Side-chain swaps in a nanobody against a LuxR-family regulatory protein

The target was a LuxR-family regulatory protein from Gammaproteobacteria, possibly just one domain of it.

Target sequence: MQQALERRKPVTRRDPRLAEVQARLDQLTPRERDVLLPLVRGYTNREVAEQLDISVKTVDLYRSRVMKRMQAETLAELVGMAIAAGLVDSLALREPARA

Starting nanobody (VHH): QVQLVETGGGLVQPGGSLRLSCTASGYFFKFYSMNWVRQAPGKGLEWLSGISSSGDSTYYVDSVKGRFTISRDNAKNTLYLQMNSLQPDDTAVYFCARSLVPTTNPREMDYWGQGTQVTVSS

Backbone model:
């Protein structure tokens, strides 16, 4: 059976903070997630704007919304949340910040 | 504008093969899990296969294991489904769908293609 695909928002790592992070992620719109993922990977606003075909100002607006909805005051906090939630493959995060 | 466009469907005889493609645009394809889901005539959605953002993990419903192979080419923003040993029960519209994390639940897939028809018939 597809156990990894049957994971639900209940914490698979038994960490109450993970459940809270998942709940915050669930509140993001799809487009806010489109900005979250490159942001935690160190892409610049310009690089995100180019790939999503939107303005840099629009990226900055989404970045602000993502930080607020995730209750992250710093990018480092947001990165930590993304790792804890499994949004970024742990192998991909072993690489240096490539931005 | 996120777009997912499936191609490669068609009519094939039982035992035949088809390769479906799904081309993605408007987002960072390489950061998302991708899925194939089908809908047979008169039935609901059936998740078939999923692949992690890197392509390192692949998942299948039991009925297609050994016959179907999911893959992706992140440089080309393209998802694939190789379907072998096709049977009449595989007749359906096949959709690609994106998800943030691996999931079998279609409700957790936020963008879908329009689908491509696969018909297996003698």
């Amino acid at each position: 059976m597809q156990q990894a695909l049957e994971r639900r928002k209940p914490v698979t790592r038994r960490d109450p903070r993970l459940a809270e992070v998942q709940a915050r992620l669930d509140q993001l719109t799809p487009r806010e997630r489109d900005v979250l993922l490159p942001l935690v990977r160190g892409y610049t606003n310009r690089e995100v704007a180019e790939q999503l075909d939107i303005s840099v100002k629009t990226v900055d607006l989404y970045r602000s919304r993502v930080m607020k909805r995730m209750q992250a005051e710093t990018l480092a906090e947001l990165v930590g949340m993304a790792i804890a939630a499994g949004l970024v493959d742990s192998l991909a995060l072993r690489e240096p910040a490539r931005a | 504008q996120v777009q997912l466009v499936e191609t490669g469907g068609g009519l094939v005889q039982p035992g035949g093969s088809l390769r479906l493609s799904c081309t993605a645009s408007g987002y960072f394809f390489k950061f998302y899990s991708m899925n194939w889901v089908r809908q047979a005539p008169g039935k609901g959605l059936e998740w078939l296969s999923g692949i992690s953002s890197s392509g390192d993990s692949t998942y299948y419903v039991d009925s297609v294991k050994g016959r179907f192979t999911i893959s992706r080419d992140n440089a080309k923003n393209t998802l694939y489904l190789q379907m072998n040993s096709l049977q009449p029960d595989d007749t359906a519209v096949y959709f690609c769908a994106r998800s943030l994390v691996p999931t079998t639940n279609p409700r957790e897939m936020d963008y879908w293609g329009q689908g491509t028809q696969v018909t297996v018939s003698s």

The site was a mostly helical surface, where the target's L37, P38, Y43, V48 and L52 formed a hydrophobic patch beside its charged R33 and D34. The nanobody met it mainly through its CDR1 and CDR3 loops. Residues are numbered sequentially along each chain, without an antibody numbering scheme, and every swap was in the binder. All structures and outcomes here were computed, and none was measured in an experiment. Each variant was built on the best design so far, initially the starting nanobody, and compared with it.

1. R98V and D110F changed CDR3, where R98 had formed a salt bridge with target D34 and D110 had rested against target P30. The variant came out far behind in the prediction, and no reliable binding arrangement emerged. Trading charges for hydrophobic groups probably suited this polar area poorly, though neither swap was tested alone.

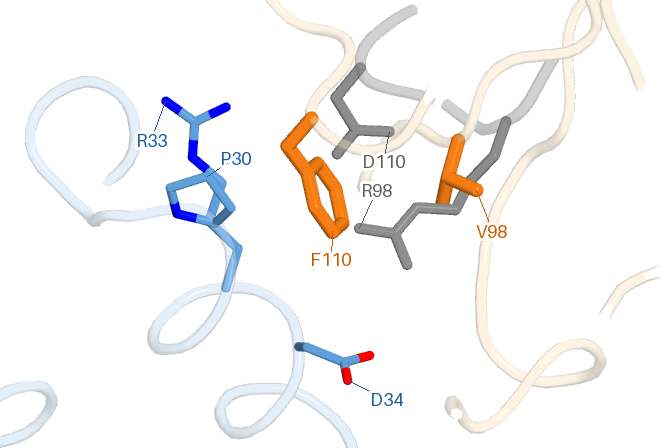
R98V and D110F near target P30, R33 and D34, with old side chains gray, new ones orange and target residues blue. Throughout, dashed lines are the polar contacts of just the one model drawn; some don't hold up in repeat predictions, and the text doesn't count them.

2. F31Q replaced a CDR1 ring that lay against target L37, P38, R41 and Y43, while T104W enlarged a CDR3 residue touching target L5. The modelled interaction got much weaker, and the nanobody's placement became uncertain. Glutamine would cover a hydrophobic patch less well than phenylalanine, although the bulky tryptophan may also have contributed.

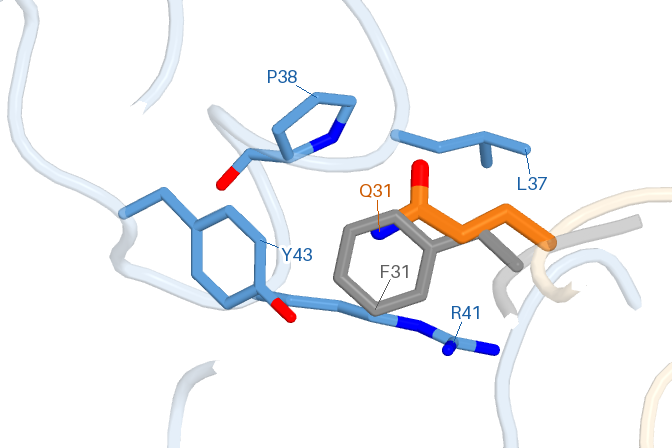
F31Q beside target L37, P38, R41 and Y43.

3. F28P and K30R both fell in CDR1. F28 had nestled among target P38, Y43, V48, Q51 and L52, and K30 had hydrogen-bonded to target Y43. Together the swaps were predicted to diminish binding sharply. No new contacts could be trusted, but proline plausibly gave up the ring's broad packing while also constraining the loop's backbone.

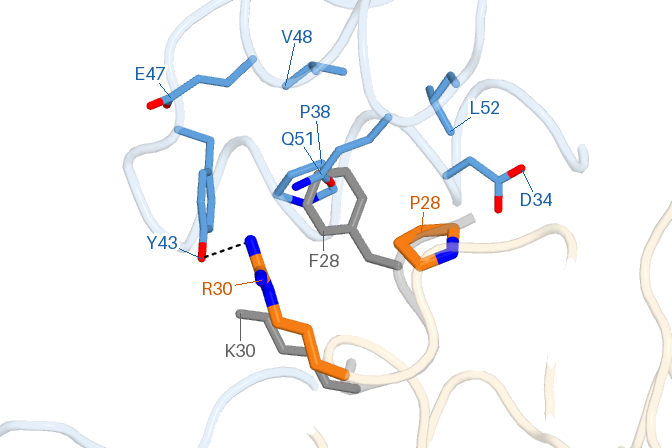
F28P and K30R with target P38, Y43, V48, Q51 and L52.

4. R98Y and T104L altered the CDR3 residues that had paired with target D34 and touched target L5, respectively. This variant came out about level with the starting design. The nanobody sat differently, and neither new side chain kept a steady hold on the target. The new arrangement may have compensated for the missing salt bridge, but the swaps were not carried forward.

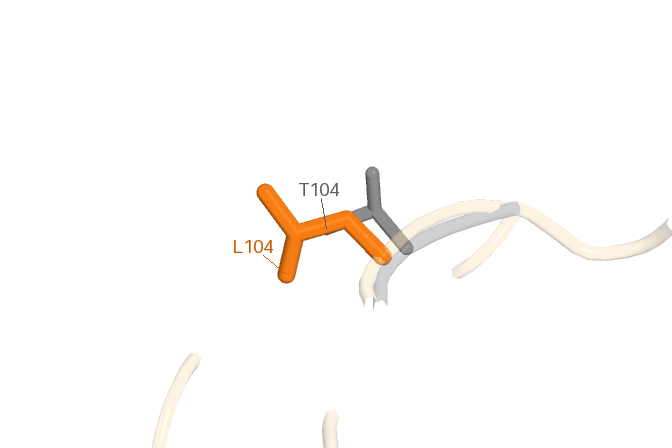
T104L, with the old binder laid onto the new pose and no target residue near enough to draw.

5. F31Y added a hydroxyl to the ring facing target L37, P38, R41 and Y43. Y32N shortened its CDR1 neighbor, which had touched target L37 and hydrogen-bonded to the target's D34 side chain and the backbone of R33 and D34. The pair came out behind in the prediction, without a well-defined complex. Lost ring packing at position 32, an awkward hydroxyl at 31, or both could account for that.

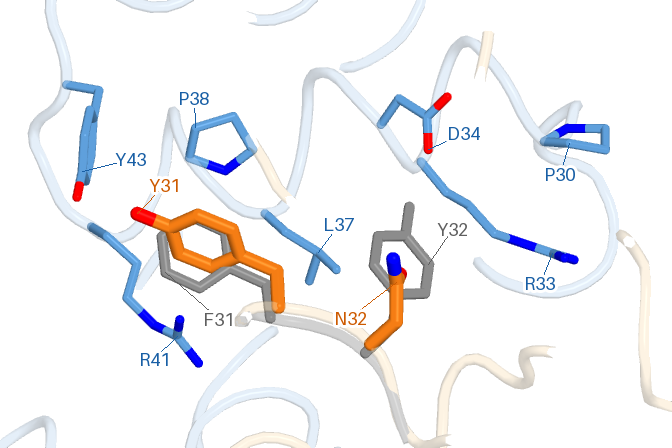
F31Y and Y32N laid onto the earlier design's pose, near target R33, D34, L37 and Y43.

6. F28G removed the side chain lying against the target patch around P38, V48 and L52, and T104P put proline at the CDR3 contact with target L5. Predicted binding diminished, and the bound geometry was unresolved. Glycine probably left the patch uncovered and loosened CDR1, while proline may have reshaped CDR3.

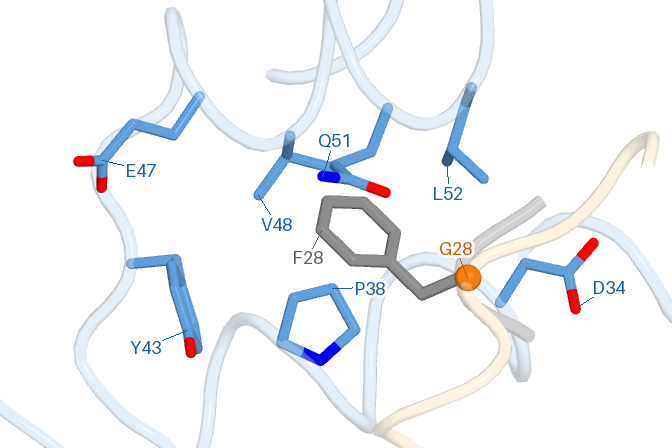
F28G with target P38, Y43, V48 and L52.

7. Y27T changed a CDR1 residue whose backbone had hydrogen-bonded to target Q51, and F31W enlarged the ring beside target L37 and Y43. The modelled interaction got weaker, with no dependable placement of the binder. Threonine can in principle make the same backbone bond, so an oversized tryptophan or an altered loop shape seemed plausible causes.

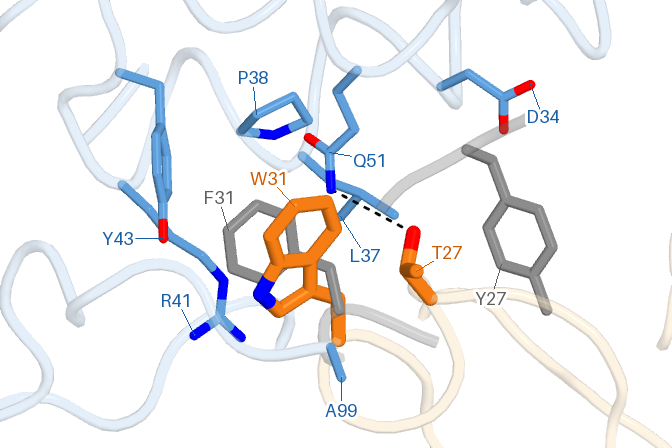
Y27T and F31W near target L37, P38, R41, Y43 and Q51.

8. R98W replaced the salt-bridge partner of target D34, and P102V changed a CDR3 proline that had no lasting target contact. In the prediction this variant fell behind, and its contacts could not be assigned. It may have lost the charge pair without settling into an alternative arrangement, as the R98Y variant had. Removing proline could also have made the loop more flexible.

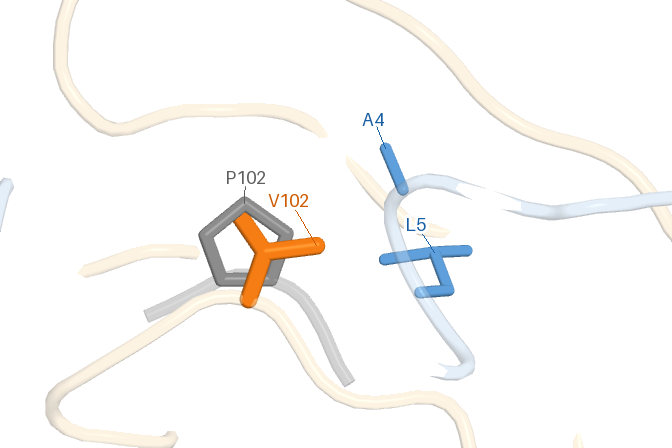
P102V laid onto the earlier design's pose, with target A4 and L5.

9. F31I and R98N exchanged the ring on the target's L37 and P38 patch and the arginine paired with target D34. These swaps were predicted to diminish binding, and they left the nanobody's orientation in doubt. Isoleucine is hydrophobic but lacks a flat face, and asparagine is short and neutral, so either could have fallen short of the residue it replaced.

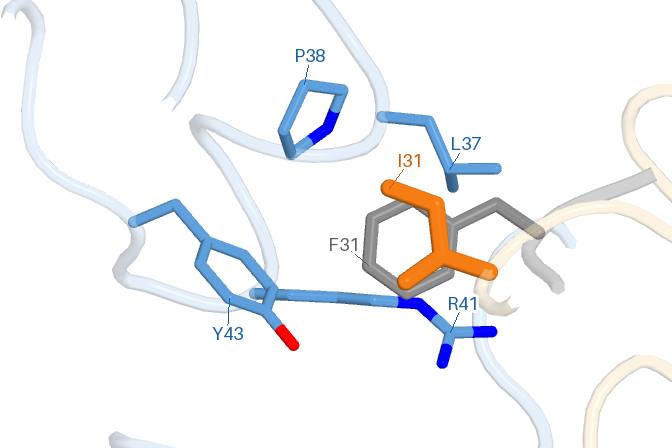
F31I beside target L37, P38, R41 and Y43.

10. F28L trimmed the side chain among target P38, Y43, V48, Q51 and L52, while R98Y again replaced the partner of target D34. The modelled interaction was essentially unchanged in strength, so the starting nanobody remained the best design so far. The binder had shifted, however: L28 now touched target G86 and L87, and Y98 had no stable partner. The tie therefore did not show that leucine could fill phenylalanine's original place.

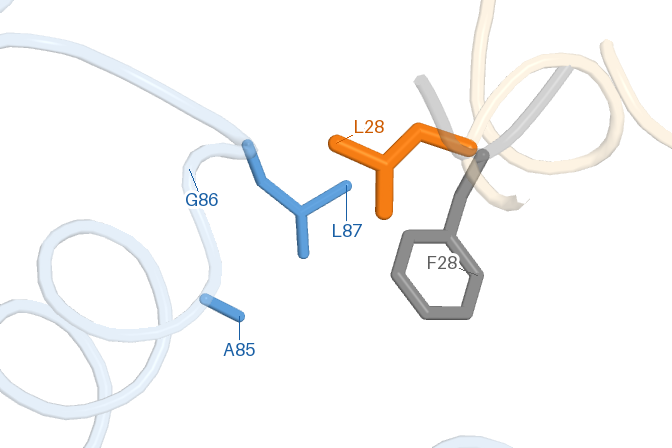
F28L near target A85, G86 and L87, with the old binder laid onto the new pose.

11. F31I, at the ring contacting target L37, P38, R41 and Y43, was next paired with D110I, at the contact with target P30. The prediction put this variant far behind and offered no convincing complex. Losing an aromatic face in CDR1 and a charge in CDR3 may have unsettled both loops at once.

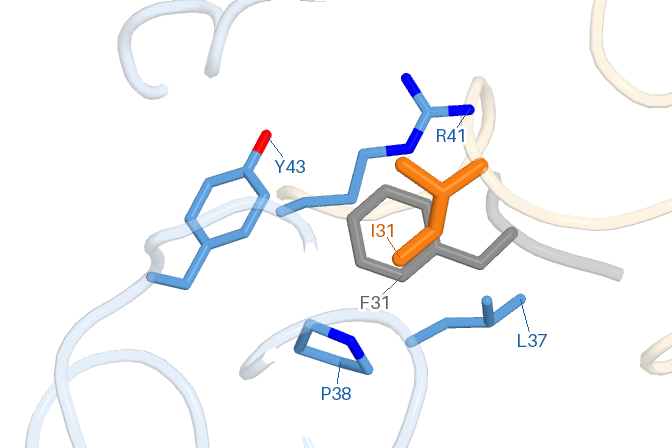
F31I with target L37, P38, R41 and Y43 around it.

12. F31Y modified the same ring on the target's L37 patch, and N105D added a negative charge at a CDR3 position with no steady target contact. A large drop in predicted binding followed, and the binding mode was unclear. The contacts did not explain so large an effect from such modest swaps, though burying a hydroxyl or a charge can be costly.

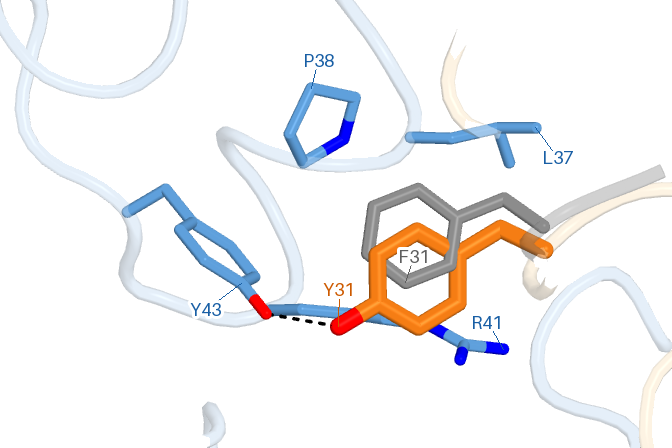
F31Y next to target L37, P38, R41 and Y43.

13. G26S added a side chain to a CDR1 glycine whose backbone had hydrogen-bonded to target R31. Y32H replaced the tyrosine engaging target R33, D34 and L37. The modelled interaction weakened, and the nanobody could not be placed with confidence. Histidine's smaller, more polar ring may have packed less well, or serine may have disfavored a backbone shape that glycine allowed.

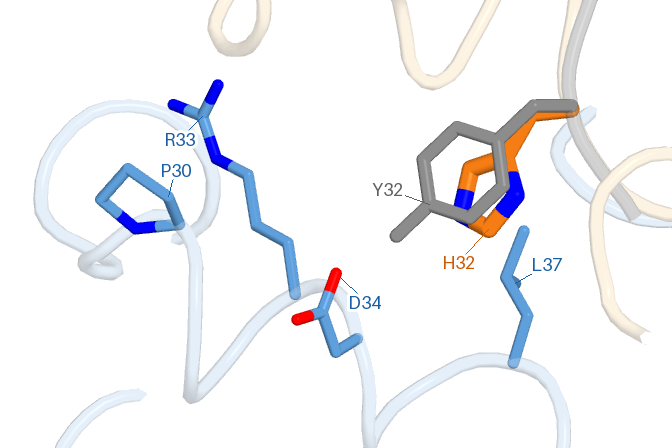
Y32H near target P30, R33, D34 and L37.

14. F31Q and Y32D replaced the adjacent CDR1 rings that had both leaned on target L37, with Y32 also bonding to target R33 and D34. This pair came out far behind in the prediction and gave no trustworthy interface. The likely costs were lost aromatic packing and a negative charge brought close to target D34.

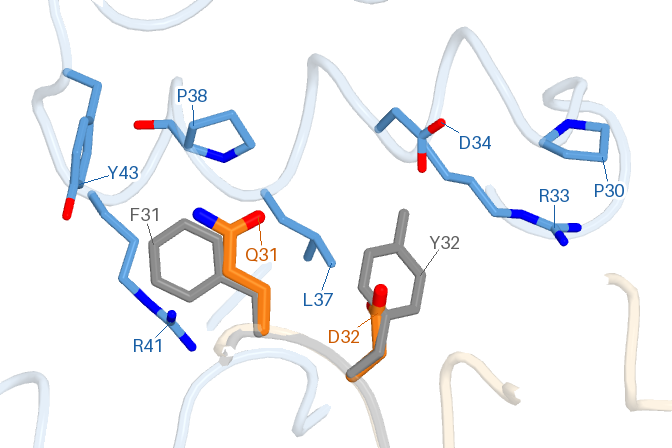
F31Q and Y32D laid onto the earlier design's pose, with target R33, D34, L37, P38 and Y43.

15. D56G in CDR2 and P106V in CDR3 changed residues that had made no persistent contact with the target. They were predicted to boost binding greatly, and both were carried forward in the new best design so far. Neither new residue held the target steadily, but binder S54 gained a hydrogen bond to target D89. Binder Y32 settled against target R33 and D34 while losing its bond to the D34 side chain, and binder E108 lost its salt bridge with target R8. Removing D56 may have eased repulsion from target D89, and replacing proline may have let CDR3 adjust, but their shares could not be separated.

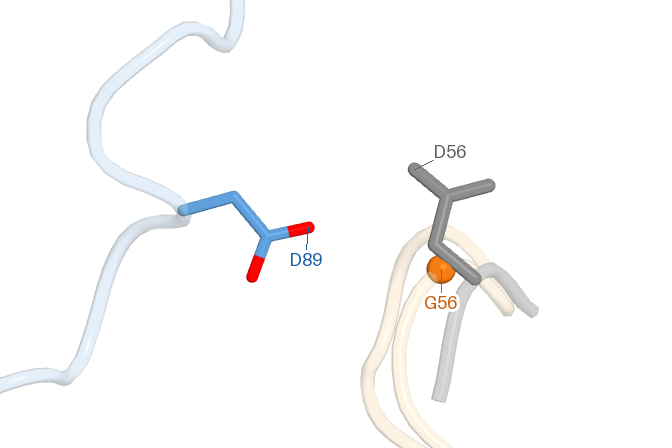
D56G with target D89.

16. Y32F removed the hydroxyl from a ring that now lay against target R33, D34 and L37 and hydrogen-bonded to the backbone of the first two. V101R lengthened a CDR3 residue touching target L87. The modelled interaction got stronger than in variant 15, and both swaps were kept. F32 stayed against target R33 and L37, while R101 retained the L87 contact and added a hydrogen bond to target Q22 and a salt bridge with target D26. Arginine's long stem and charged tip probably suited this mixed surface, and the ring alone appeared sufficient at position 32, although neither swap was isolated.

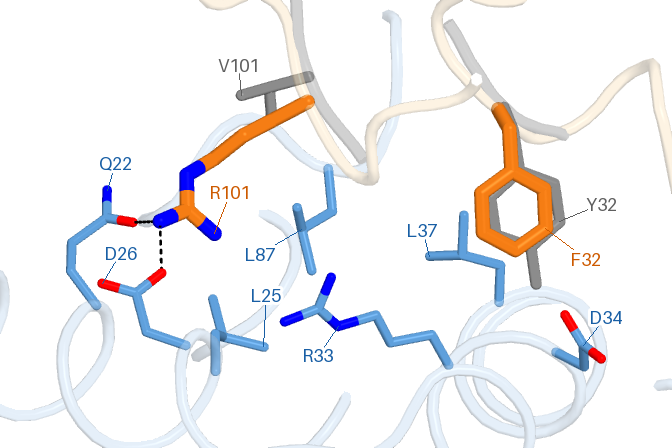
Y32F and V101R with target Q22, D26, R33, L37 and L87.

The best design overall was variant 16, which carried Y32F, D56G, V101R and P106V. It came out far ahead of the start in the prediction, with a confidently modelled interface.

Final sequence: QVQLVETGGGLVQPGGSLRLSCTASGYFFKFFSMNWVRQAPGKGLEWLSGISSSGGSTYYVDSVKGRFTISRDNAKNTLYLQMNSLQPDDTAVYFCARSLRPTTNVREMDYWGQGTQVTVSS

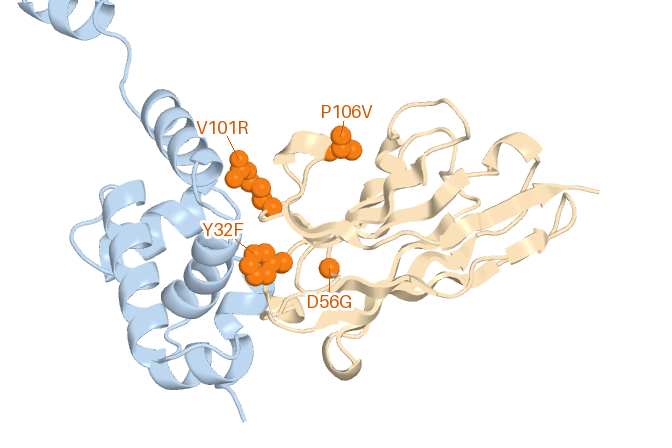
The whole final complex, with the target pale blue, the binder pale orange and the side chains that differ from the start as orange spheres.

Against this target, the predictions favored an aromatic CDR1, with phenylalanines at binder positions 28, 31 and 32 covering the target surface from R33 and L37 across to Y43 and L52. Hydrogen bonds bordered that core, from the binder's Y27 backbone, K30 and S54 to target Q51, Y43 and D89, respectively. In CDR3 they favored complementary charges: binder R98 with target D34, binder R101 with target D26, and binder D110 with target R33. Binder L100 supplied hydrophobic contact with target L25, L36, L37 and L87, and binder Y111 lay against target P30 and D34. Glycine at binder position 56 and valine at 106 were favored as a pair, apparently through indirect effects.

The predictions disfavored every variant that replaced F31, even with another aromatic, as well as those with glycine or proline at 28, a smaller polar residue at 32, or a hydrophobic residue at 110. Variants lacking R98 at best tied, and did so in a different pose. Acidic side chains near target D26, D34 or D89 also looked worth avoiding, although the best design still held its E108 close to target D26. Because all swaps came in pairs, these preferences were best supported where different pairings pointed the same way.